Engineer: The target is a DUF3572 family protein from Hyphomicrobiales.

Target sequence: MPIKERPAERARADDIALQALTFLAGDAERIAGFLEATGLDPSGLRDAVKRADFGAGVLAYLLSDEPLLLVFCAHASVEPATVSRAHDLLSPPVDPDSVVRRAH

Starting binder sequence: SVSETIKELKDIFKDIYKELPKKMRKKAKKKFDKYIKALKKAAASKASKRKRRREVKFKIAEIQLFLIILLYILRLQ

Folding the sequences together gives this model.
């Protein structure tokens, strides 16, 4: 059983999520698509960003849209697998009912 | 309404502003005020009702993502 946390990996994953947000902010259609997909309105912003899974949610949005993901990866000089790993690192511990989500 | 949305966005930014590092405050406020001005201009536009509602929605979305980025930066510090 792992004894120590991996703060450096978490920090990199958080940075990738911040880069993803900044990338989305560069284009009006990207912004609108993200906010529509998440259903956020002004009253929910603070609570949403505080959630443990917020950064994972940003990356999940990109991972669900392969053409957009590839543009982000080219812009950020990262591989899609790096984004997928960052998503997993930022995800909270998973309940057993998430078993339907297959290993990839 | 747009007025209620602007009030909500301003309240959120006010709280963020107090927590921002002082070196970031002036630039963040200037950008936020510019976004609010653009939103008000979109809401007052002479375009068709459908076009106006679409443009207002985009301006609100731009402000929301700007605030999200600031909140995420604060969370990472």

Analyst: All structures and outcomes here are computed rather than measured, with binding predicted from a model's score for the interface.

Engineer: What happens with Leu9Phe and Ile69Val in the binder?

Analyst: The variant ranks lower, so the starting design remains the reference. Phe9 still meets target Pro42 and Val69 still meets target Leu21, but binder Ile12 loses its contact with Pro42, and binder Tyr72 its hydrogen bond to target Asp14. The larger ring at 9 may disturb the fit, though the two substitutions are not separated here.

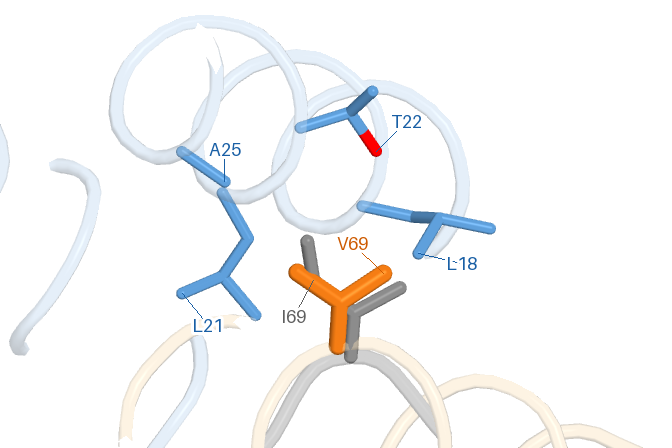
Ile69Val is shown with the old side chain in gray, the new one in orange, and target Leu18, Leu21, Thr22 and Ala25 in blue. Here and below, any dashes link polar atoms that lie close in one sampled model; the discussion ignores those that don't recur across predictions.

Engineer: How about Phe58His with Ala61Ile?

Analyst: That pair is far inferior by the score. Phe58 rests against target Ala32, whereas histidine finds no lasting partner. Ala61 only grazes target Ile31 and Leu35, while isoleucine presses against both and Ala32. Binder Gln64 also loses its hydrogen bond to the target Leu40 backbone, and binder Leu65 leaves target Phe34, so the branched side chain may wedge the helices apart.

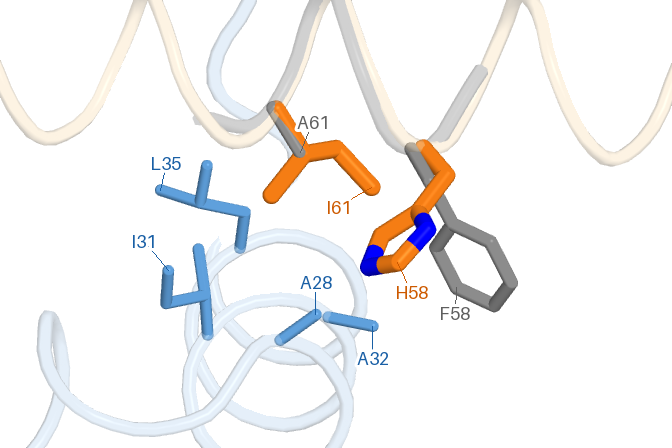
Ala61Ile and Phe58His are shown with target Ala28, Ile31, Ala32 and Leu35.

Engineer: What do Ile12Arg and Arg75Met do?

Analyst: They are predicted to destabilize the complex greatly. Ile12 lies against target Pro42, which arginine only brushes. Arg75 donates hydrogen bonds to the backbone of target Val49 and Arg51, which a methionine side chain cannot do. The hydrogen bonds from binder Gln64 and Tyr72 disappear too, and either substitution could be responsible.

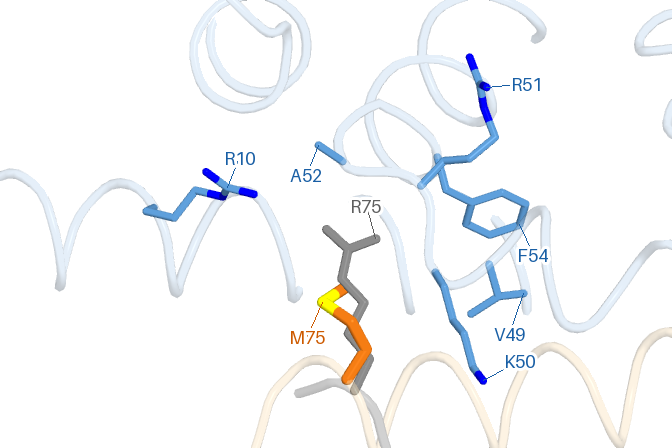
Arg75Met appears with target Arg10, Val49, Lys50, Arg51, Ala52 and Phe54.

Engineer: And Asp15Lys with Tyr72Phe?

Analyst: The ranking is about the same. Lys15 gives up the salt bridge to target Arg46, and Phe72 lacks the hydroxyl that bonds to target Asp14. The ring still sits among target Ala17, Leu18, Leu21, Val49 and Phe54, which suggests that filling this nonpolar pocket matters more than either polar link.

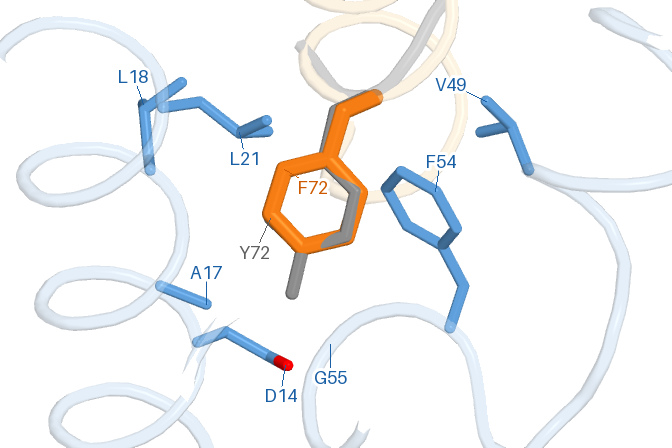
Tyr72Phe is drawn among target Asp14, Ala17, Leu18, Leu21, Val49, Phe54 and Gly55.

Engineer: Where do Asp11Tyr and Lys57Glu land?

Analyst: Roughly level with the reference. Binder position 11 has no persistent contact with either side chain. Reversing the charge at 57 removes a salt bridge to target Glu36, so that bridge seems to contribute little, as is common for charge pairs exposed to water.

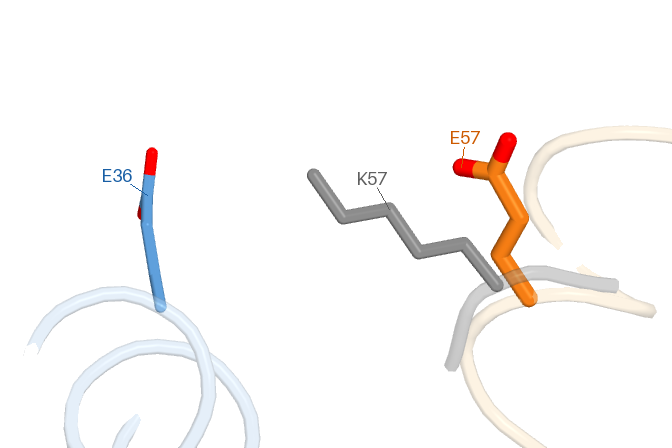
Lys57Glu is shown with target Glu36.

Engineer: What about Leu65Phe and Leu71Trp?

Analyst: This variant is less likely to bind, by the model. Phe65 keeps leucine's contacts with target Leu24, Ala25, Ile31 and Phe34 and adds Leu21 and Leu35. Trp71 keeps target Val49 but trades Leu45 and Arg46 for Lys50. Binder Tyr72 loses Val49 and binder Gln64 its hydrogen bond, so the added bulk may unseat neighboring side chains.

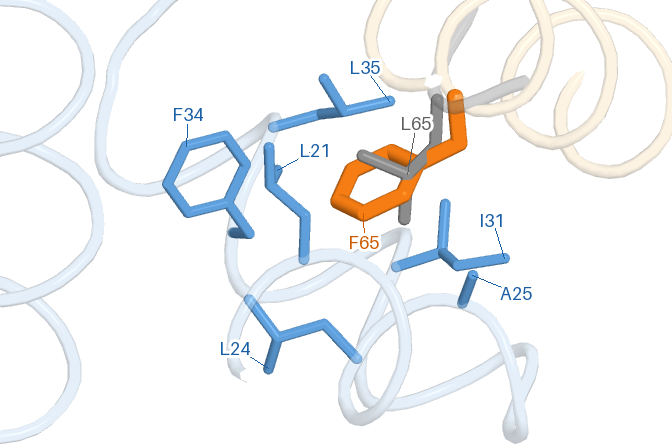
Leu65Phe appears among target Leu21, Leu24, Ala25, Ile31, Phe34 and Leu35.

Engineer: How do Glu8Asp and Ile12Val fare?

Analyst: The score hardly moves. Both side chains shorten by a carbon and go from resting on target Pro42 to skimming it. Close contact from these two positions in the binder's first helix appears dispensable.

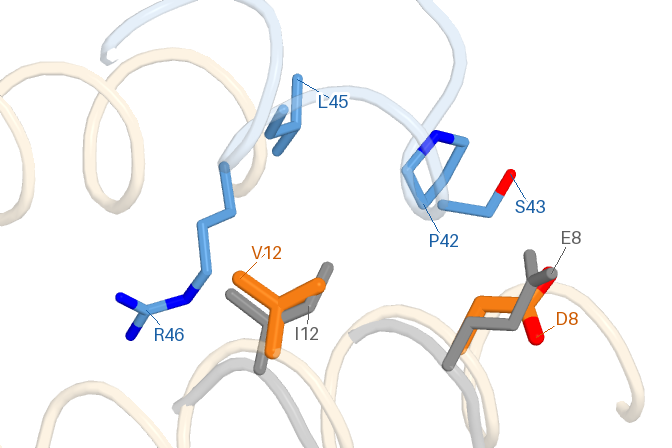
Ile12Val and Glu8Asp are shown with target Pro42, Ser43, Leu45 and Arg46.

Engineer: What comes of Gln64Met with Ile68Leu?

Analyst: The pair is predicted to stabilize the complex, and both carry forward in the new reference. Met64 keeps glutamine's contacts with target Leu35, Asp41, Pro42 and Leu45, and lies against Leu40 instead of bonding to its backbone. Leu68 retains target Leu45 and Phe54 but leaves Leu21 and Val49, while binder Leu65 gains Leu21 and Leu35. Flexible, nonpolar methionine plausibly suits this leucine-rich patch better than an amide, though the credit cannot be divided.

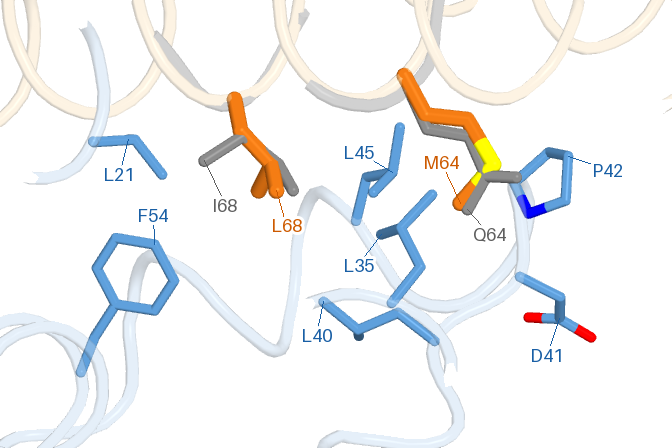
Gln64Met and Ile68Leu are drawn with target Leu21, Leu35, Leu40, Asp41, Pro42, Leu45 and Phe54.

Engineer: From there, what do Leu71Arg and Ile73Val give?

Analyst: A much lower rank. Leu71 touches target Leu45 and Val49, but arginine keeps only Val49, and binder Tyr72 loses target Leu21. Val73 meets target Leu18 just as isoleucine does. The likelier cause is therefore the charge placed on a nonpolar surface at binder position 71.

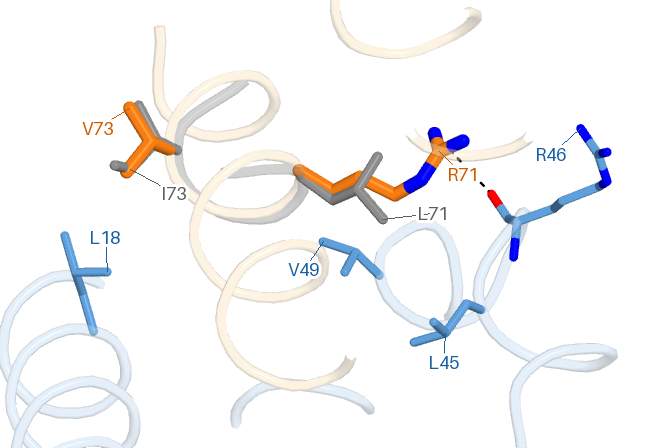
Leu71Arg and Ile73Val appear with target Leu18, Leu45, Arg46 and Val49.

Engineer: And Phe58Leu with Ile73Lys?

Analyst: It is about as likely to bind as the reference, by the model. Phe58 contacts target Ala28 here, while leucine only grazes Ala28 and Ala32. Lys73 preserves the contact with target Leu18, probably through its hydrocarbon stem, leaving the charged tip free to reach water.

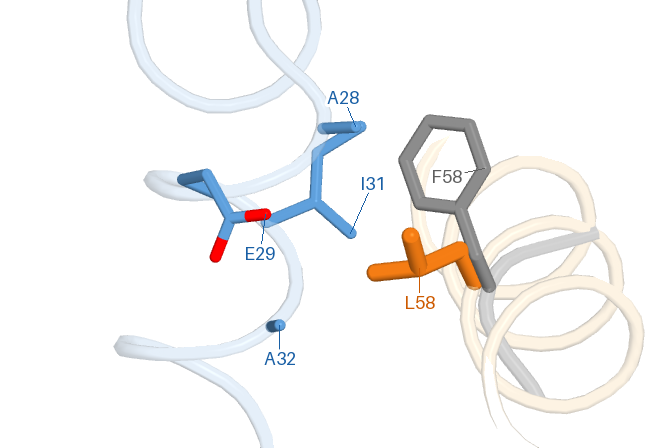
Phe58Leu is shown with target Ala28, Glu29, Ile31 and Ala32.

Engineer: How does Thr5Lys with Leu71Trp compare?

Analyst: By the score, it is far inferior. Binder position 5 only brushes target Pro42 either way. Trp71 keeps target Val49 and reaches Arg46 but loses Leu45, and binder Glu8 lets go of target Ser43. Each variant replacing binder Leu71 so far loses its contact with Leu45, which suggests that leucine's fit there matters.

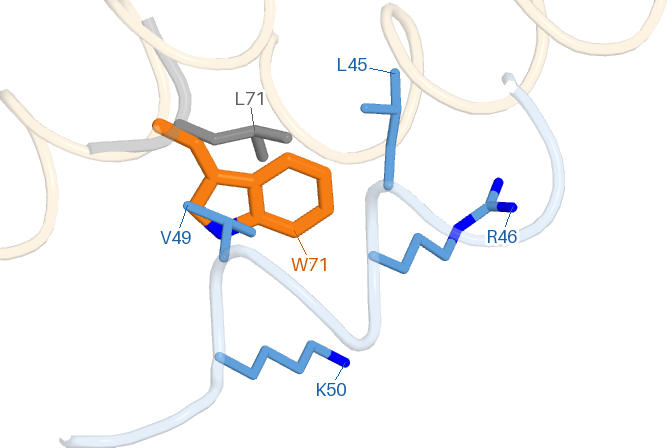
Leu71Trp is drawn with target Leu45, Arg46, Val49 and Lys50.

Engineer: What about Lys59Asn and Leu65Gly?

Analyst: This variant ranks higher and becomes the reference, with both substitutions kept. Binder position 59 has no lasting target contact before or after. Leu65 touches target Leu21, Ala25, Ile31, Phe34 and Leu35, whereas glycine just skims Ala25 and Ile31. Meanwhile binder Arg54 and Lys57 gain salt bridges to target Glu29 and Glu36, respectively, and binder Phe58 reaches Glu29. Removing the side chain may let the helix settle more favorably, but a contribution from Asn59 cannot be excluded.

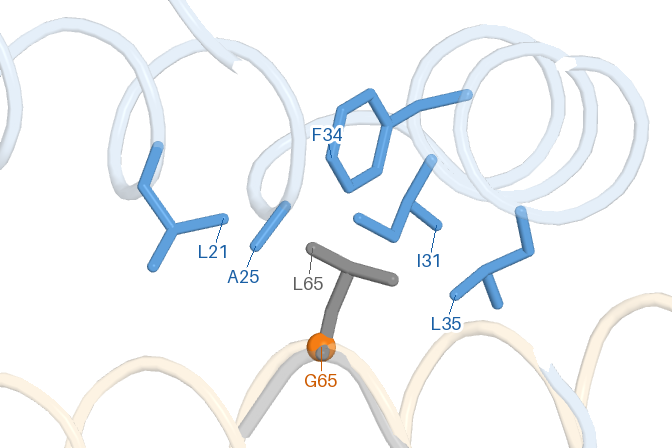
Leu65Gly appears with target Leu21, Ala25, Ile31, Phe34 and Leu35.

Engineer: What is the result of Arg52Lys with Glu62Lys?

Analyst: Predicted stability is essentially unchanged. Neither residue at binder position 52 holds a target contact, and position 62 rests on target Ala28 with either charge. That fits a contact with alanine's methyl group, which has no charge preference.

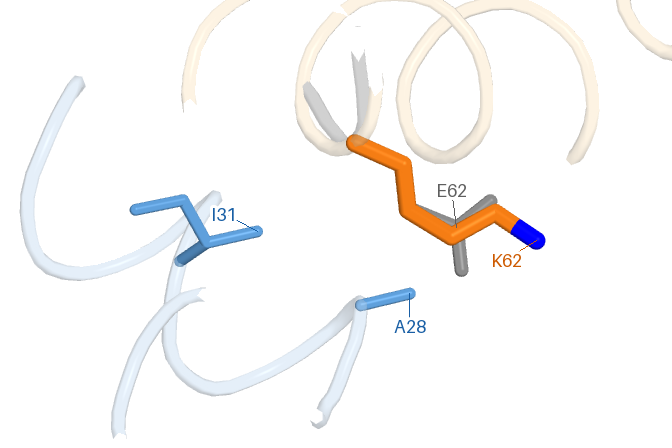
Glu62Lys is shown with target Ala28 and Ile31.

Engineer: And Ala61Trp with Leu76Arg?

Analyst: Together they are predicted to destabilize the complex. Trp61 adds target Leu35 to alanine's contact with Ala32, and Arg76 exchanges leucine's contact with target Asp14 for a salt bridge to target Asp15. However, the bridges from binder Arg54 and Lys57 break, and binder Tyr72 loses target Leu21. As with isoleucine, bulk at 61 may hold the helix away, although neither case isolates it.

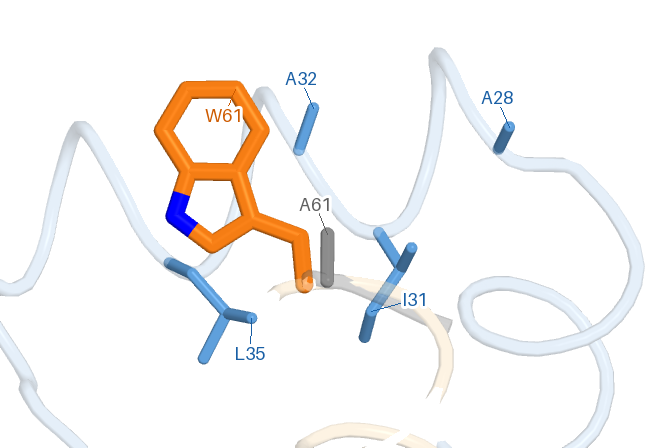
Ala61Trp is drawn with target Ala28, Ile31, Ala32 and Leu35.

Engineer: Where do Asp15Glu and Phe58Leu rank?

Analyst: About even with the reference. Glu15 loses aspartate's salt bridge to target Arg46, but binder Glu19 forms one instead, which may compensate. Leu58 retains target Ala28 and Glu29 and gives up Ala32, so an aromatic ring seems unnecessary there.

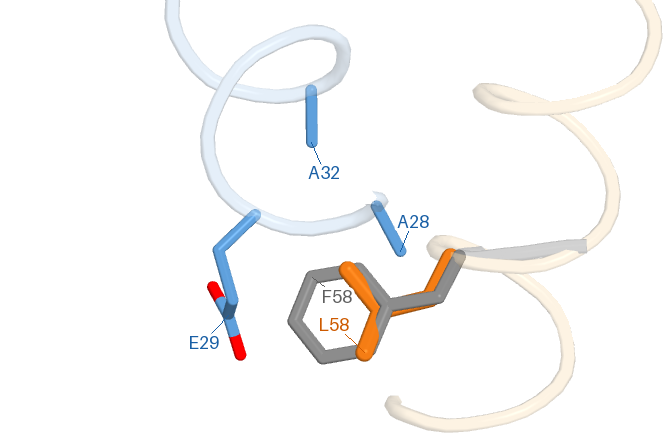
Phe58Leu appears with target Ala28, Glu29 and Ala32.

Engineer: How about Lys23Ser with Ile69Val?

Analyst: They make no clear difference to the score. Position 23, in the binder's second helix, has no steady partner on the target, and valine at 69 keeps isoleucine's contacts with target Leu21 and Thr22. This points toward Leu9Phe as the cause of the earlier drop with Ile69Val, though the reference differs.

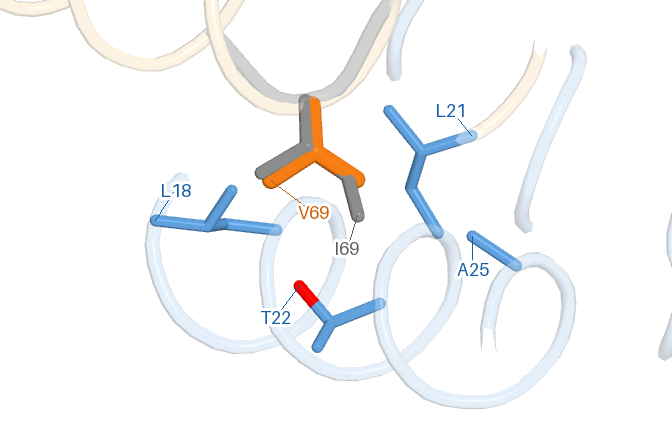
Ile69Val is shown with target Leu18, Leu21, Thr22 and Ala25.

Engineer: What happens when Phe58Leu accompanies Met64Leu?

Analyst: Binding is about equally likely, by the model. Leu58 again loses target Ala32. Leu64 drops methionine's contacts with target Leu40 and Asp41 but holds Leu35, Pro42 and Leu45, so a shorter nonpolar side chain appears to cover enough of this patch.

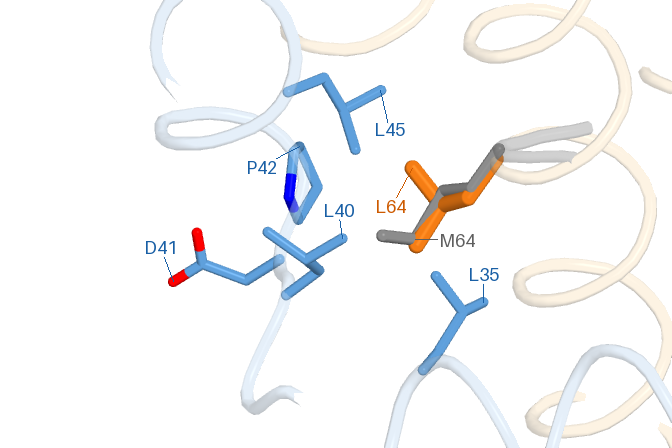
Met64Leu is drawn with target Leu35, Leu40, Asp41, Pro42 and Leu45.

Engineer: And Phe58Ile with Arg75Trp?

Analyst: The variant ranks alongside the reference. Of phenylalanine's partners, Ile58 keeps only target Ala28. Trp75 loses the hydrogen bond to the target Arg51 backbone but keeps the one to Val49, and lies against Val49 and Lys50. It also removes a positive charge near target Arg10. Unlike methionine, tryptophan has a side-chain donor, which may explain why it is tolerated.

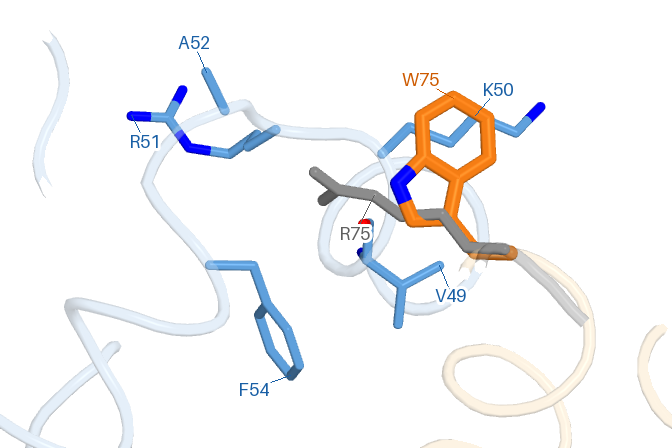
Arg75Trp appears with target Val49, Lys50, Arg51, Ala52 and Phe54.

Engineer: What do Phe58Arg and Glu62Met do?

Analyst: They leave predicted stability much as it is, and the reference stands. Arg58 keeps target Ala28, leaves Ala32 and forms a salt bridge with Glu29, while Met62 adds target Asp27 to the contact with Ala28. Binder Lys57 loses its bridge to target Glu36, so gains and losses may cancel.

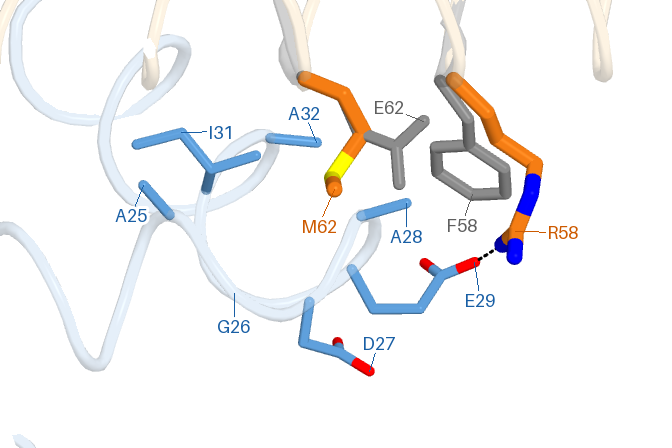
Phe58Arg and Glu62Met are shown with target residues including Asp27, Ala28, Glu29 and Ala32.

Engineer: Which design is best overall?

Analyst: The one carrying Lys59Asn, Gln64Met, Leu65Gly and Ile68Leu. It is far superior to the start by the score, and its interface is predicted with confidence.

Final binder sequence: SVSETIKELKDIFKDIYKELPKKMRKKAKKKFDKYIKALKKAAASKASKRKRRREVKFNIAEIMGFLLILLYILRLQ

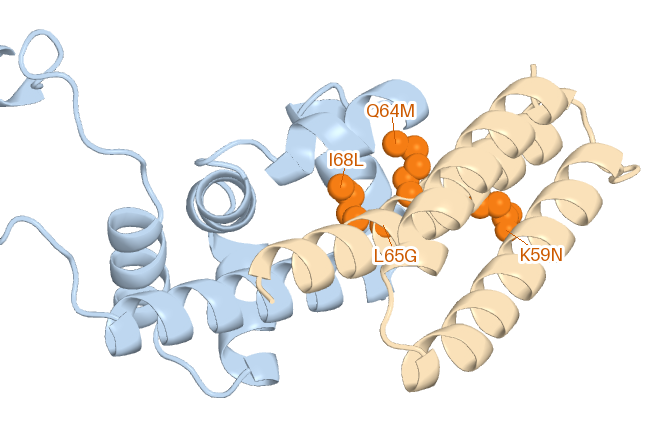
The whole final complex is shown with the target in pale blue, the binder in pale orange, and side chains that differ from the start as orange spheres.

Engineer: So what does this target want from a binder?

Analyst: The predictions favor a mostly nonpolar face on the binder's third helix. Methionine or leucine at 64 covers target Leu35, Pro42 and Leu45. Binder Leu68 meets target Leu21, Leu45 and Phe54, and binder Leu71 spans target Leu45 and Val49. Tyrosine or phenylalanine at 72 fills the pocket around target Leu18, Leu21 and Phe54. At 75, arginine or tryptophan supplies a hydrogen bond to the target Val49 backbone.

They also favor small residues where that helix passes target Ala25, Ile31 and Ala32, namely alanine at binder position 61 and glycine at 65. Binder positions 58, 62 and 73 accept varied side chains, and individual salt bridges appear expendable.

The changes to avoid in the binder are bulk at 61 and tryptophan or arginine at 71, with more tentative warnings against phenylalanine at 9, arginine at 12 and methionine at 75. Because the substitutions come in pairs, these assignments are inferences. Taken together, they suggest that how the helix sits matters more to predicted binding than how much of the target any one side chain touches.